The binder covered a surface of a Flammeovirgaceae response regulator made up of a helix near the N-terminus and several neighbouring loops, with hydrophobic patches set among charged side chains. No assay was run: all structures and binding outcomes here are computed predictions.

Target sequence: MDNNNYLIVEDQDIETMVTSRLIKKWFPDLVSTEKRNGKEALEYLSNSKNKFPGMIMVDLIMPIMDGFEFLERYDKTFHSKHPNTIVIVFTTSINPRDKTKALSFKCVSGFLEKPIGKDELMKVLK

Starting nanobody: QVQLQESGGGLVQAGDSLRLSCAASGRTFSIVYMGWFRQAPGKEREFVAASYYFEVYGDSVKGRFTISRNNAKNTVYLQMNSLKPEDTAVYYCVALVYRYDPDTGRRIKYDYWGQGTQVTVSS

Co-folded model of the target and the binder:
Amino acid sequence: MDNNNYLIVEDQDIETMVTSRLIKKWFPDLVSTEKRNGKEALEYLSNSKNKFPGMIMVDLIMPIMDGFEFLERYDKTFHSKHPNTIVIVFTTSINPRDKTKALSFKCVSGFLEKPIGKDELMKVLK
Amino acid sequence: QVQLQESGGGLVQAGDSLRLSCAASGRTFSIVYMGWFRQAPGKEREFVAASYYFEVYGDSVKGRFTISRNNAKNTVYLQMNSLKPEDTAVYYCVALVYRYDPDTGRRIKYDYWGQGTQVTVSS
Repeated sequence: MDNNNYLIVEDQDIETMVTSRLIKKWFPDLVSTEKRNGKEALEYLSNSKNKFPGMIMVDLIMPIMDGFEFLERYDKTFHSKHPNTIVIVFTTSINPRDKTKALSFKCVSGFLEKPIGKDELMKVLK
Repeated sequence: QVQLQESGGGLVQAGDSLRLSCAASGRTFSIVYMGWFRQAPGKEREFVAASYYFEVYGDSVKGRFTISRNNAKNTVYLQMNSLKPEDTAVYYCVALVYRYDPDTGRRIKYDYWGQGTQVTVSS
């Protein structure tokens, strides 16, 4: 990761809190920014006053703009400018087509099932 | 659908303990997480605790509150120890379910909220 800031894109408060608490326990130096859907996440990333995150964790199941639409727009707009940002899909989906589709985006470095595990996250982080 | 009923709120003194209960009924097999949020007048809703794969706590209650779950009864409990006036709030039980969206073939998230139970801690 290029820096200690990461972005969680998740619409449910319980899931955001669980994820951020796990990551803080495992990696105390990481600092989260939290957005409730893909649209808010893209707005945050587009604002040059914000430090671009070293990692993005995005859920597939969200209202307004879901994770696939977020990944499509991210791939087109941000990935080439920020090749070192680690993009991780994290979801409860058991549909193997969702995993295949998520991993088809050039920006995606990993696909993790909720609840996330330390070892699985470390493998994506290297 | 899922219905949530909180109980156990009341008026207590600082330093006291109180135990909240939340019973879920309806389509309870679809519940992924159960937990508690609280809201004091004029403040934003604050995460208190959740029970799913393990227990998670908000920073302001860690070490004082304990969440537990009876899966056979679909009931979650919040044991609140060493209560402070700052803990005064309406406490809401929440359950997260995933529902099938027939139009897309995907699961969508839906949360159910109880009506709340008042906890008042006087000095």

Numbering is sequential along each chain, and all substitutions were in the binder. At the start, framework residues, CDR1 and CDR2 lay along the target's helix, from Asp13 to Leu22. CDR3 reached the target loops around Gln12, Ile61 and Thr92.

The predicted effect of Ala50→Met/Tyr52→Phe/Tyr98→Trp on binding was detrimental. Ala50 had grazed target Ile14, Tyr52 had rested on target Pro115, and Tyr98 had hydrogen-bonded to target Glu15 while packing against Thr92. The mutant could not be placed reliably on the target. Added bulk may have crowded the interface, but no single substitution could be blamed.

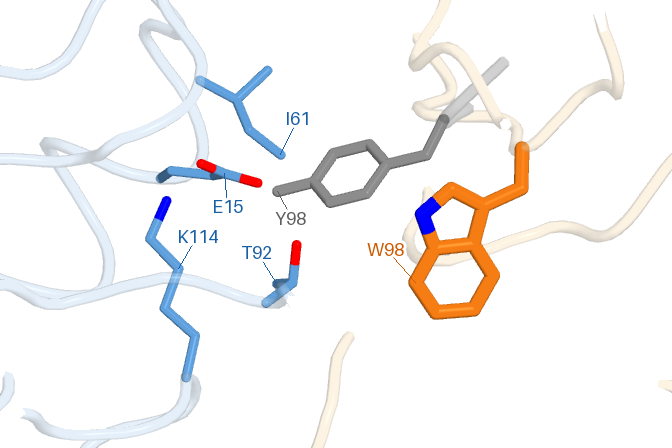
Tyr98→Trp overlaid on the earlier pose near Glu15, Ile61, Thr92 and Lys114, with the old side chain gray, the new one orange and target residues blue. Throughout, dashed lines are the polar contacts of just the one model drawn; a bond that most other predictions lack is treated as absent in the text.

With Tyr98→Arg alone, the modelled hold on the target was looser, and again no dependable pose emerged. Arginine could in principle pair with target Glu15, but target Lys114 was also nearby, so a long, positive side chain may have suited the site poorly.

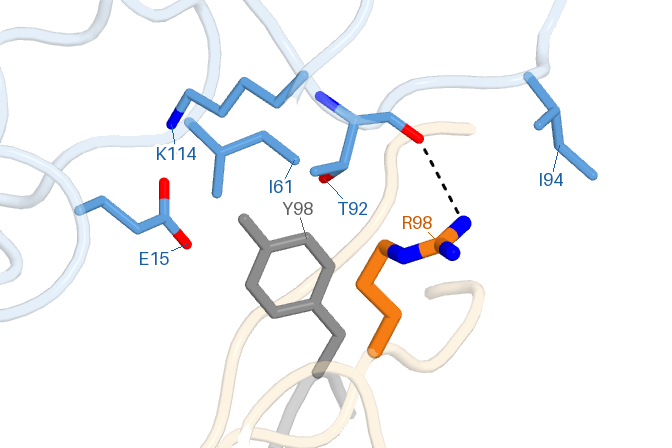
Tyr98→Arg with target Glu15, Ile61, Thr92, Ile94 and Lys114.

The model suggested that Arg106→Tyr did not affect recognition of the target. Arginine had packed on target Phe68 and formed a salt bridge with Asp98. Tyrosine lay against target Ile61, Asn95 and Asp98 and hydrogen-bonded to the last, apparently an even exchange. Binder Tyr33 also gained a hydrogen bond to target Glu15.

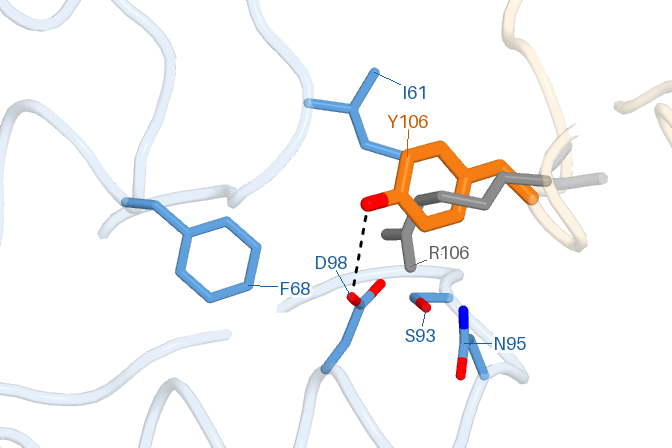
Arg106→Tyr, with the old binder overlaid on the new pose, near target Ile61, Phe68, Asn95 and Asp98.

Tyr33→Arg/Leu96→Pro/Ile108→Pro was predicted to be unfavorable, leaving the binding pose uncertain. Tyr33 in CDR1 had covered target Ile14 and Glu15, Leu96 had touched target Gln12 and Glu15, and Ile108 had only brushed target Ile61. A charge beside a hydrophobic patch, or prolines constraining the CDR3 backbone, could have been responsible.

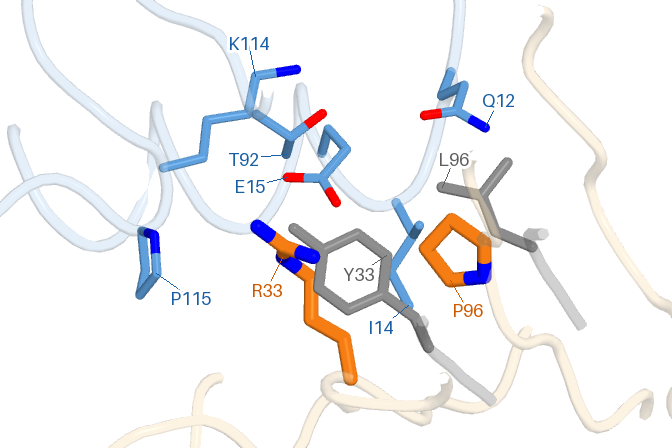
Tyr33→Arg and Leu96→Pro near target Gln12, Ile14, Glu15 and Pro115.

Tyr98→Gln left the computed interaction undisturbed. Glutamine gave up the hydrogen bond to target Glu15 but made one to Thr92 and kept the packing there, while binder Phe47 gained contact with target Ile14. An uncharged polar group could seemingly stand in for the ring.

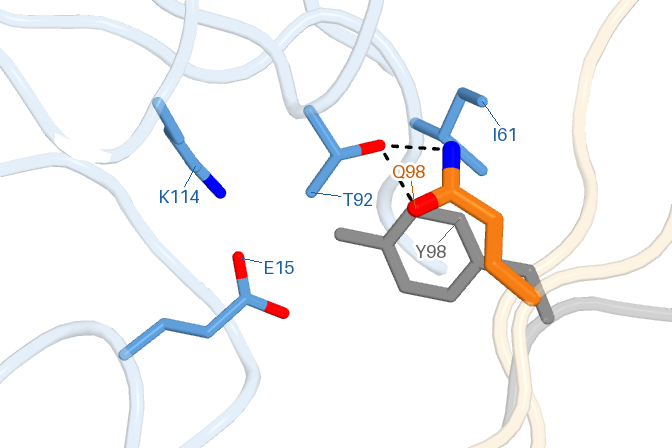
Tyr98→Gln with target Glu15, Ile61, Thr92 and Lys114.

When Phe54→Met was introduced into the running best, still the starting nanobody, predicted binding held steady. Both side chains lay against target Leu22, suggesting that this CDR2 contact did not depend on an aromatic ring.

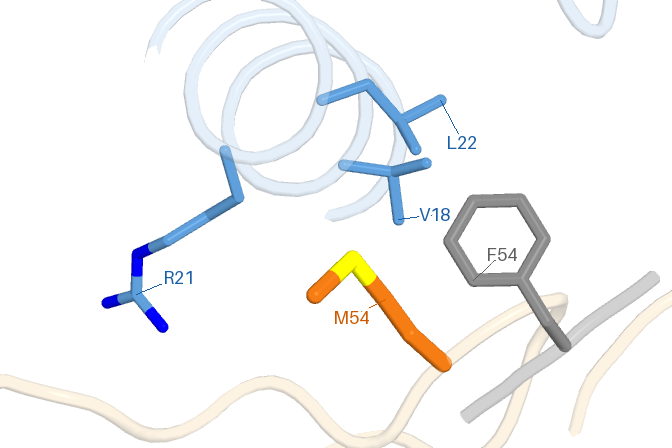
Phe54→Met beside target Val18, Arg21 and Leu22.

The effect of Tyr53→Met on predicted binding was favorable, and this mutant became the running best. Tyrosine had rested on target Pro115, whereas methionine made no lasting contact with the target. The contacts did not explain the gain.

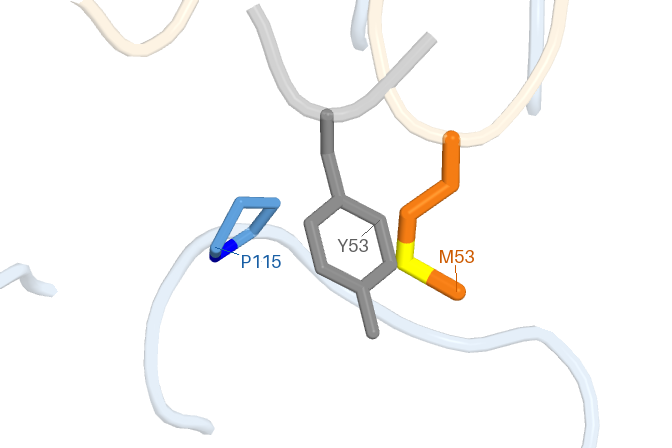
Tyr53→Met near target Pro115.

Asp59→Ser/Val94→Asn/Asp111→Leu loosened the predicted hold. Binder positions 59 and 111 only skimmed target Arg21 and Gln12, respectively, both before and after. Valine had packed on target Ile14, which the polar asparagine hardly reached. Binder Arg45 also lost its salt bridge to target Asp13, Leu96 its packing on Ile14, and Arg107 its backbone hydrogen bond to Thr92. Poorer coverage of Ile14 was one plausible cause.

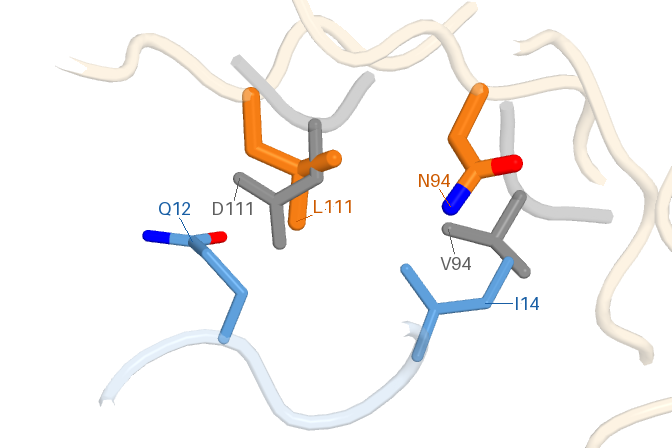
Val94→Asn and Asp111→Leu near target Gln12 and Ile14.

The model suggested that Arg106→Lys hindered recognition. In the running best, arginine touched target Ile61 and paired with Asp98, but lysine kept neither contact. Neighbouring CDR3 contacts with target Thr92, Ile94 and Asn95 also disappeared, although binder Met53 and Lys109 picked up packing on target Pro115 and Ile61. Since tyrosine had been tolerated here, reaching Asp98 probably mattered more than carrying a positive charge.

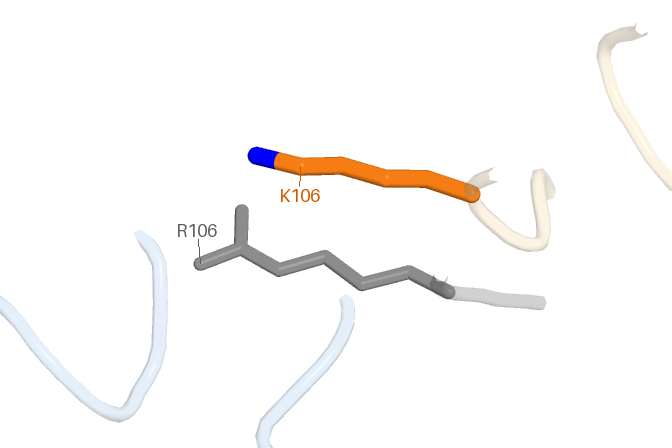
Arg106→Lys, with the old binder overlaid on the new pose.

Asp111→Ser was predicted to be strongly favorable and was carried forward with Met53. Aspartate had made only glancing contact with target Gln12, whereas serine hydrogen-bonded to it through both backbone and side chain. Binder Phe54 and Lys109 gained packing on target Val18 and Glu10, respectively. A small, neutral hydroxyl probably fitted better than a carboxylate beside this acidic part of the target.

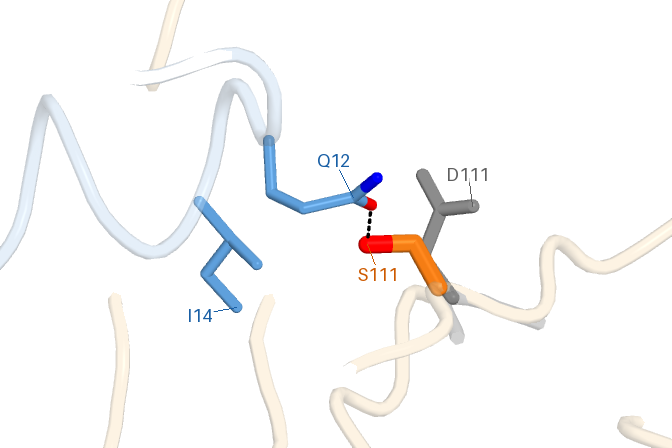
Asp111→Ser with target Gln12 and Ile14.

After Lys109→Ser, the modelled interaction was essentially unchanged. Lysine had formed salt bridges with the target's Glu10, Asp11 and Asp59 and a hydrogen bond to its Ile61 backbone, while serine merely brushed target Gln12 and Thr92. Elsewhere, packing on target Pro115 was gained and some on Val18 and Glu15 was lost. The salt bridges may have been offset by the cost of burying a charge close to target Lys114.

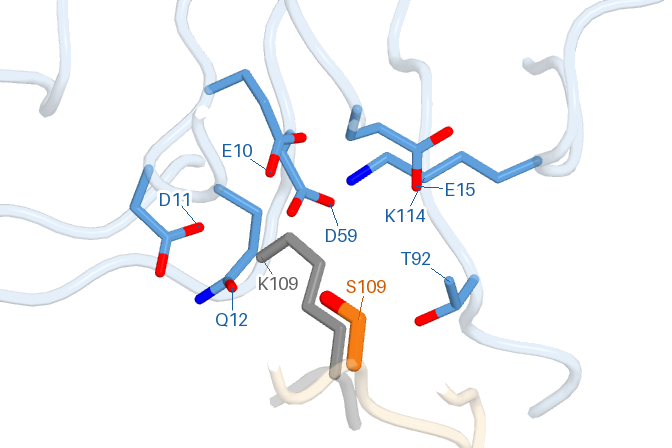
Lys109→Ser with target Glu10, Asp11, Gln12, Asp59 and Lys114.

When Tyr52→Arg/Met53→Asp/Lys109→Ser was introduced into the running best, predicted binding improved, and all three substitutions were kept. Arg52 took over tyrosine's packing on target Pro115, and Asp53, like methionine, had no steady partner. Ser109 touched target Gln12 and gave up the lysine's salt bridges. Binder Phe54 gained contact with target Pro115, while Tyr33 lost its contacts with Pro115 and Glu15. Serine alone had been neutral, so the CDR2 pair or the combination presumably helped, though the contacts did not show how.

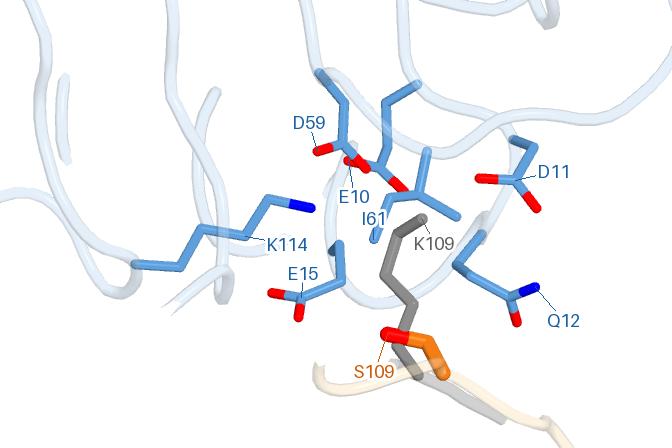
Lys109→Ser among target Glu10, Asp11, Gln12, Asp59, Ile61 and Lys114.

The computed effect of Arg99→Val on binding was neutral. Neither side chain engaged the target consistently, which probably explained why losing the charge at this CDR3 position mattered little.

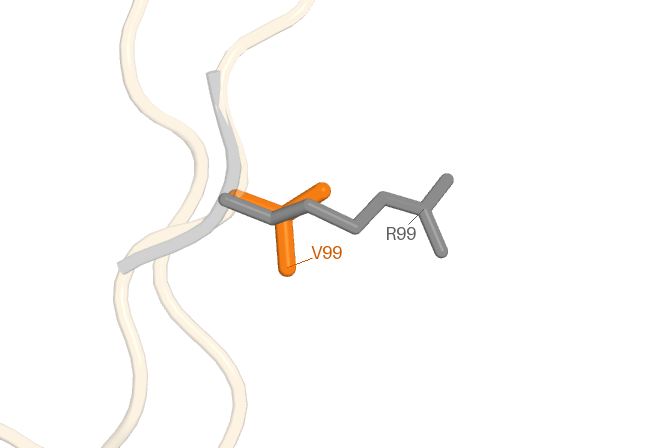
Arg99→Val in the binder's CDR3.

With Tyr100→Trp, the predicted hold was neither tighter nor looser. The larger ring packed on target Ile94, which tyrosine had only grazed, but this extra hydrophobic contact brought no evident benefit.

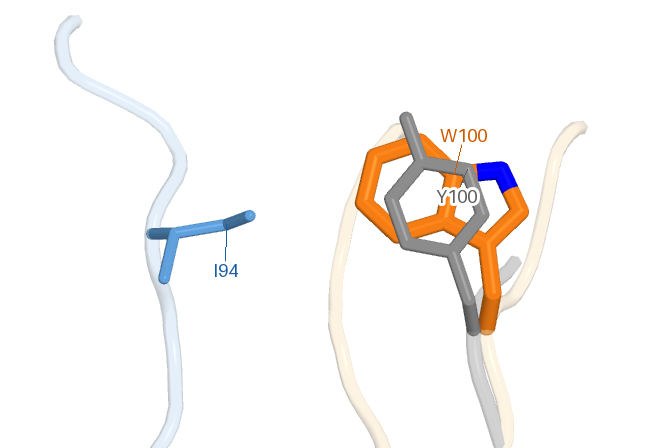
Tyr100→Trp beside target Ile94.

The model suggested that Tyr98→His/Tyr100→Ile/Arg106→Gln hindered recognition. His98 stayed against target Thr92 but lacked the hydrogen bond to Glu15, and Ile100 lost the light contact with target Ile94. Gln106 still touched target Ile61 but no longer paired with Asp98, and binder Ser109 left target Gln12. The missing link to Asp98 echoed the Lys106 mutant, although its share of the loss could not be isolated.

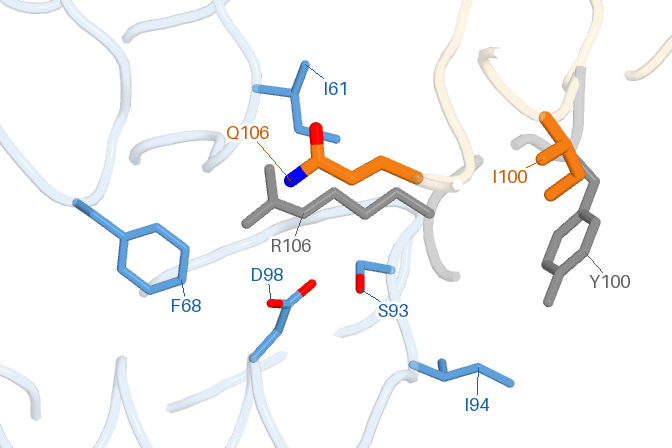
Arg106→Gln and Tyr100→Ile near target Ile61, Phe68, Ile94 and Asp98.

Gly105→Asp was predicted to have no effect. Both residues only skirted target Ile94 and Asn95, so the added carboxylate apparently found neither a partner nor an obstacle.

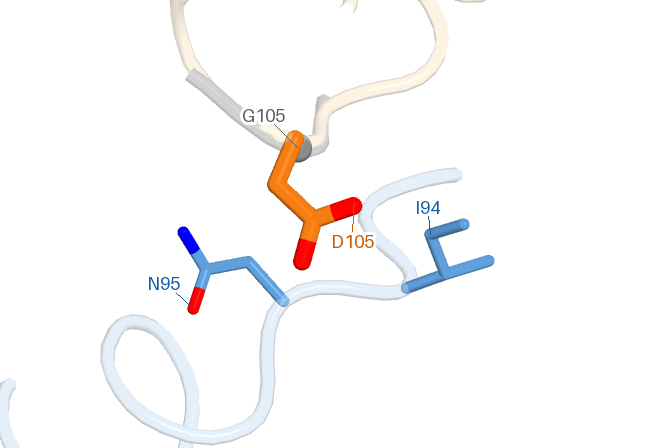
Gly105→Asp near target Ile94 and Asn95.

The best design overall carried Tyr52→Arg/Tyr53→Asp/Lys109→Ser/Asp111→Ser. Its interface was modelled with confidence, and it was predicted to bind far better than the starting nanobody.

Final sequence: QVQLQESGGGLVQAGDSLRLSCAASGRTFSIVYMGWFRQAPGKEREFVAASRDFEVYGDSVKGRFTISRNNAKNTVYLQMNSLKPEDTAVYYCVALVYRYDPDTGRRISYSYWGQGTQVTVSS

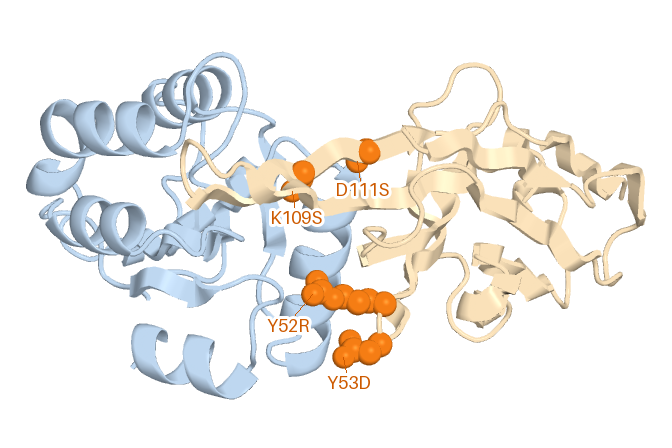
The final complex, with the target pale blue, the binder pale orange and side chains that differ from the start as orange spheres.

Overall, the predictions favored a binder that covered the target's Ile14, Met17, Val18 and Leu22 with hydrophobic side chains, here Tyr33, Phe37, Phe47, Phe54, Val56 and Leu96. Salt bridges flanked that patch, from binder Arg45 to target Asp13 and from binder Asp59 to target Arg21. In CDR3, the models favored serine at 111 to hydrogen-bond with target Gln12, arginine or tyrosine at 106 to reach target Asp98, and tyrosine or glutamine at 98 against target Thr92. Binder positions 99 and 105 tolerated the substitutions tried, and neither a tyrosine at 53 nor the salt bridges of Lys109 appeared necessary. The predictions argued against arginine at 98, lysine at 106 and aspartate at 111. Less certainly, because they were tried only in combination, they also discouraged prolines in CDR3 and polar replacements over target Ile14.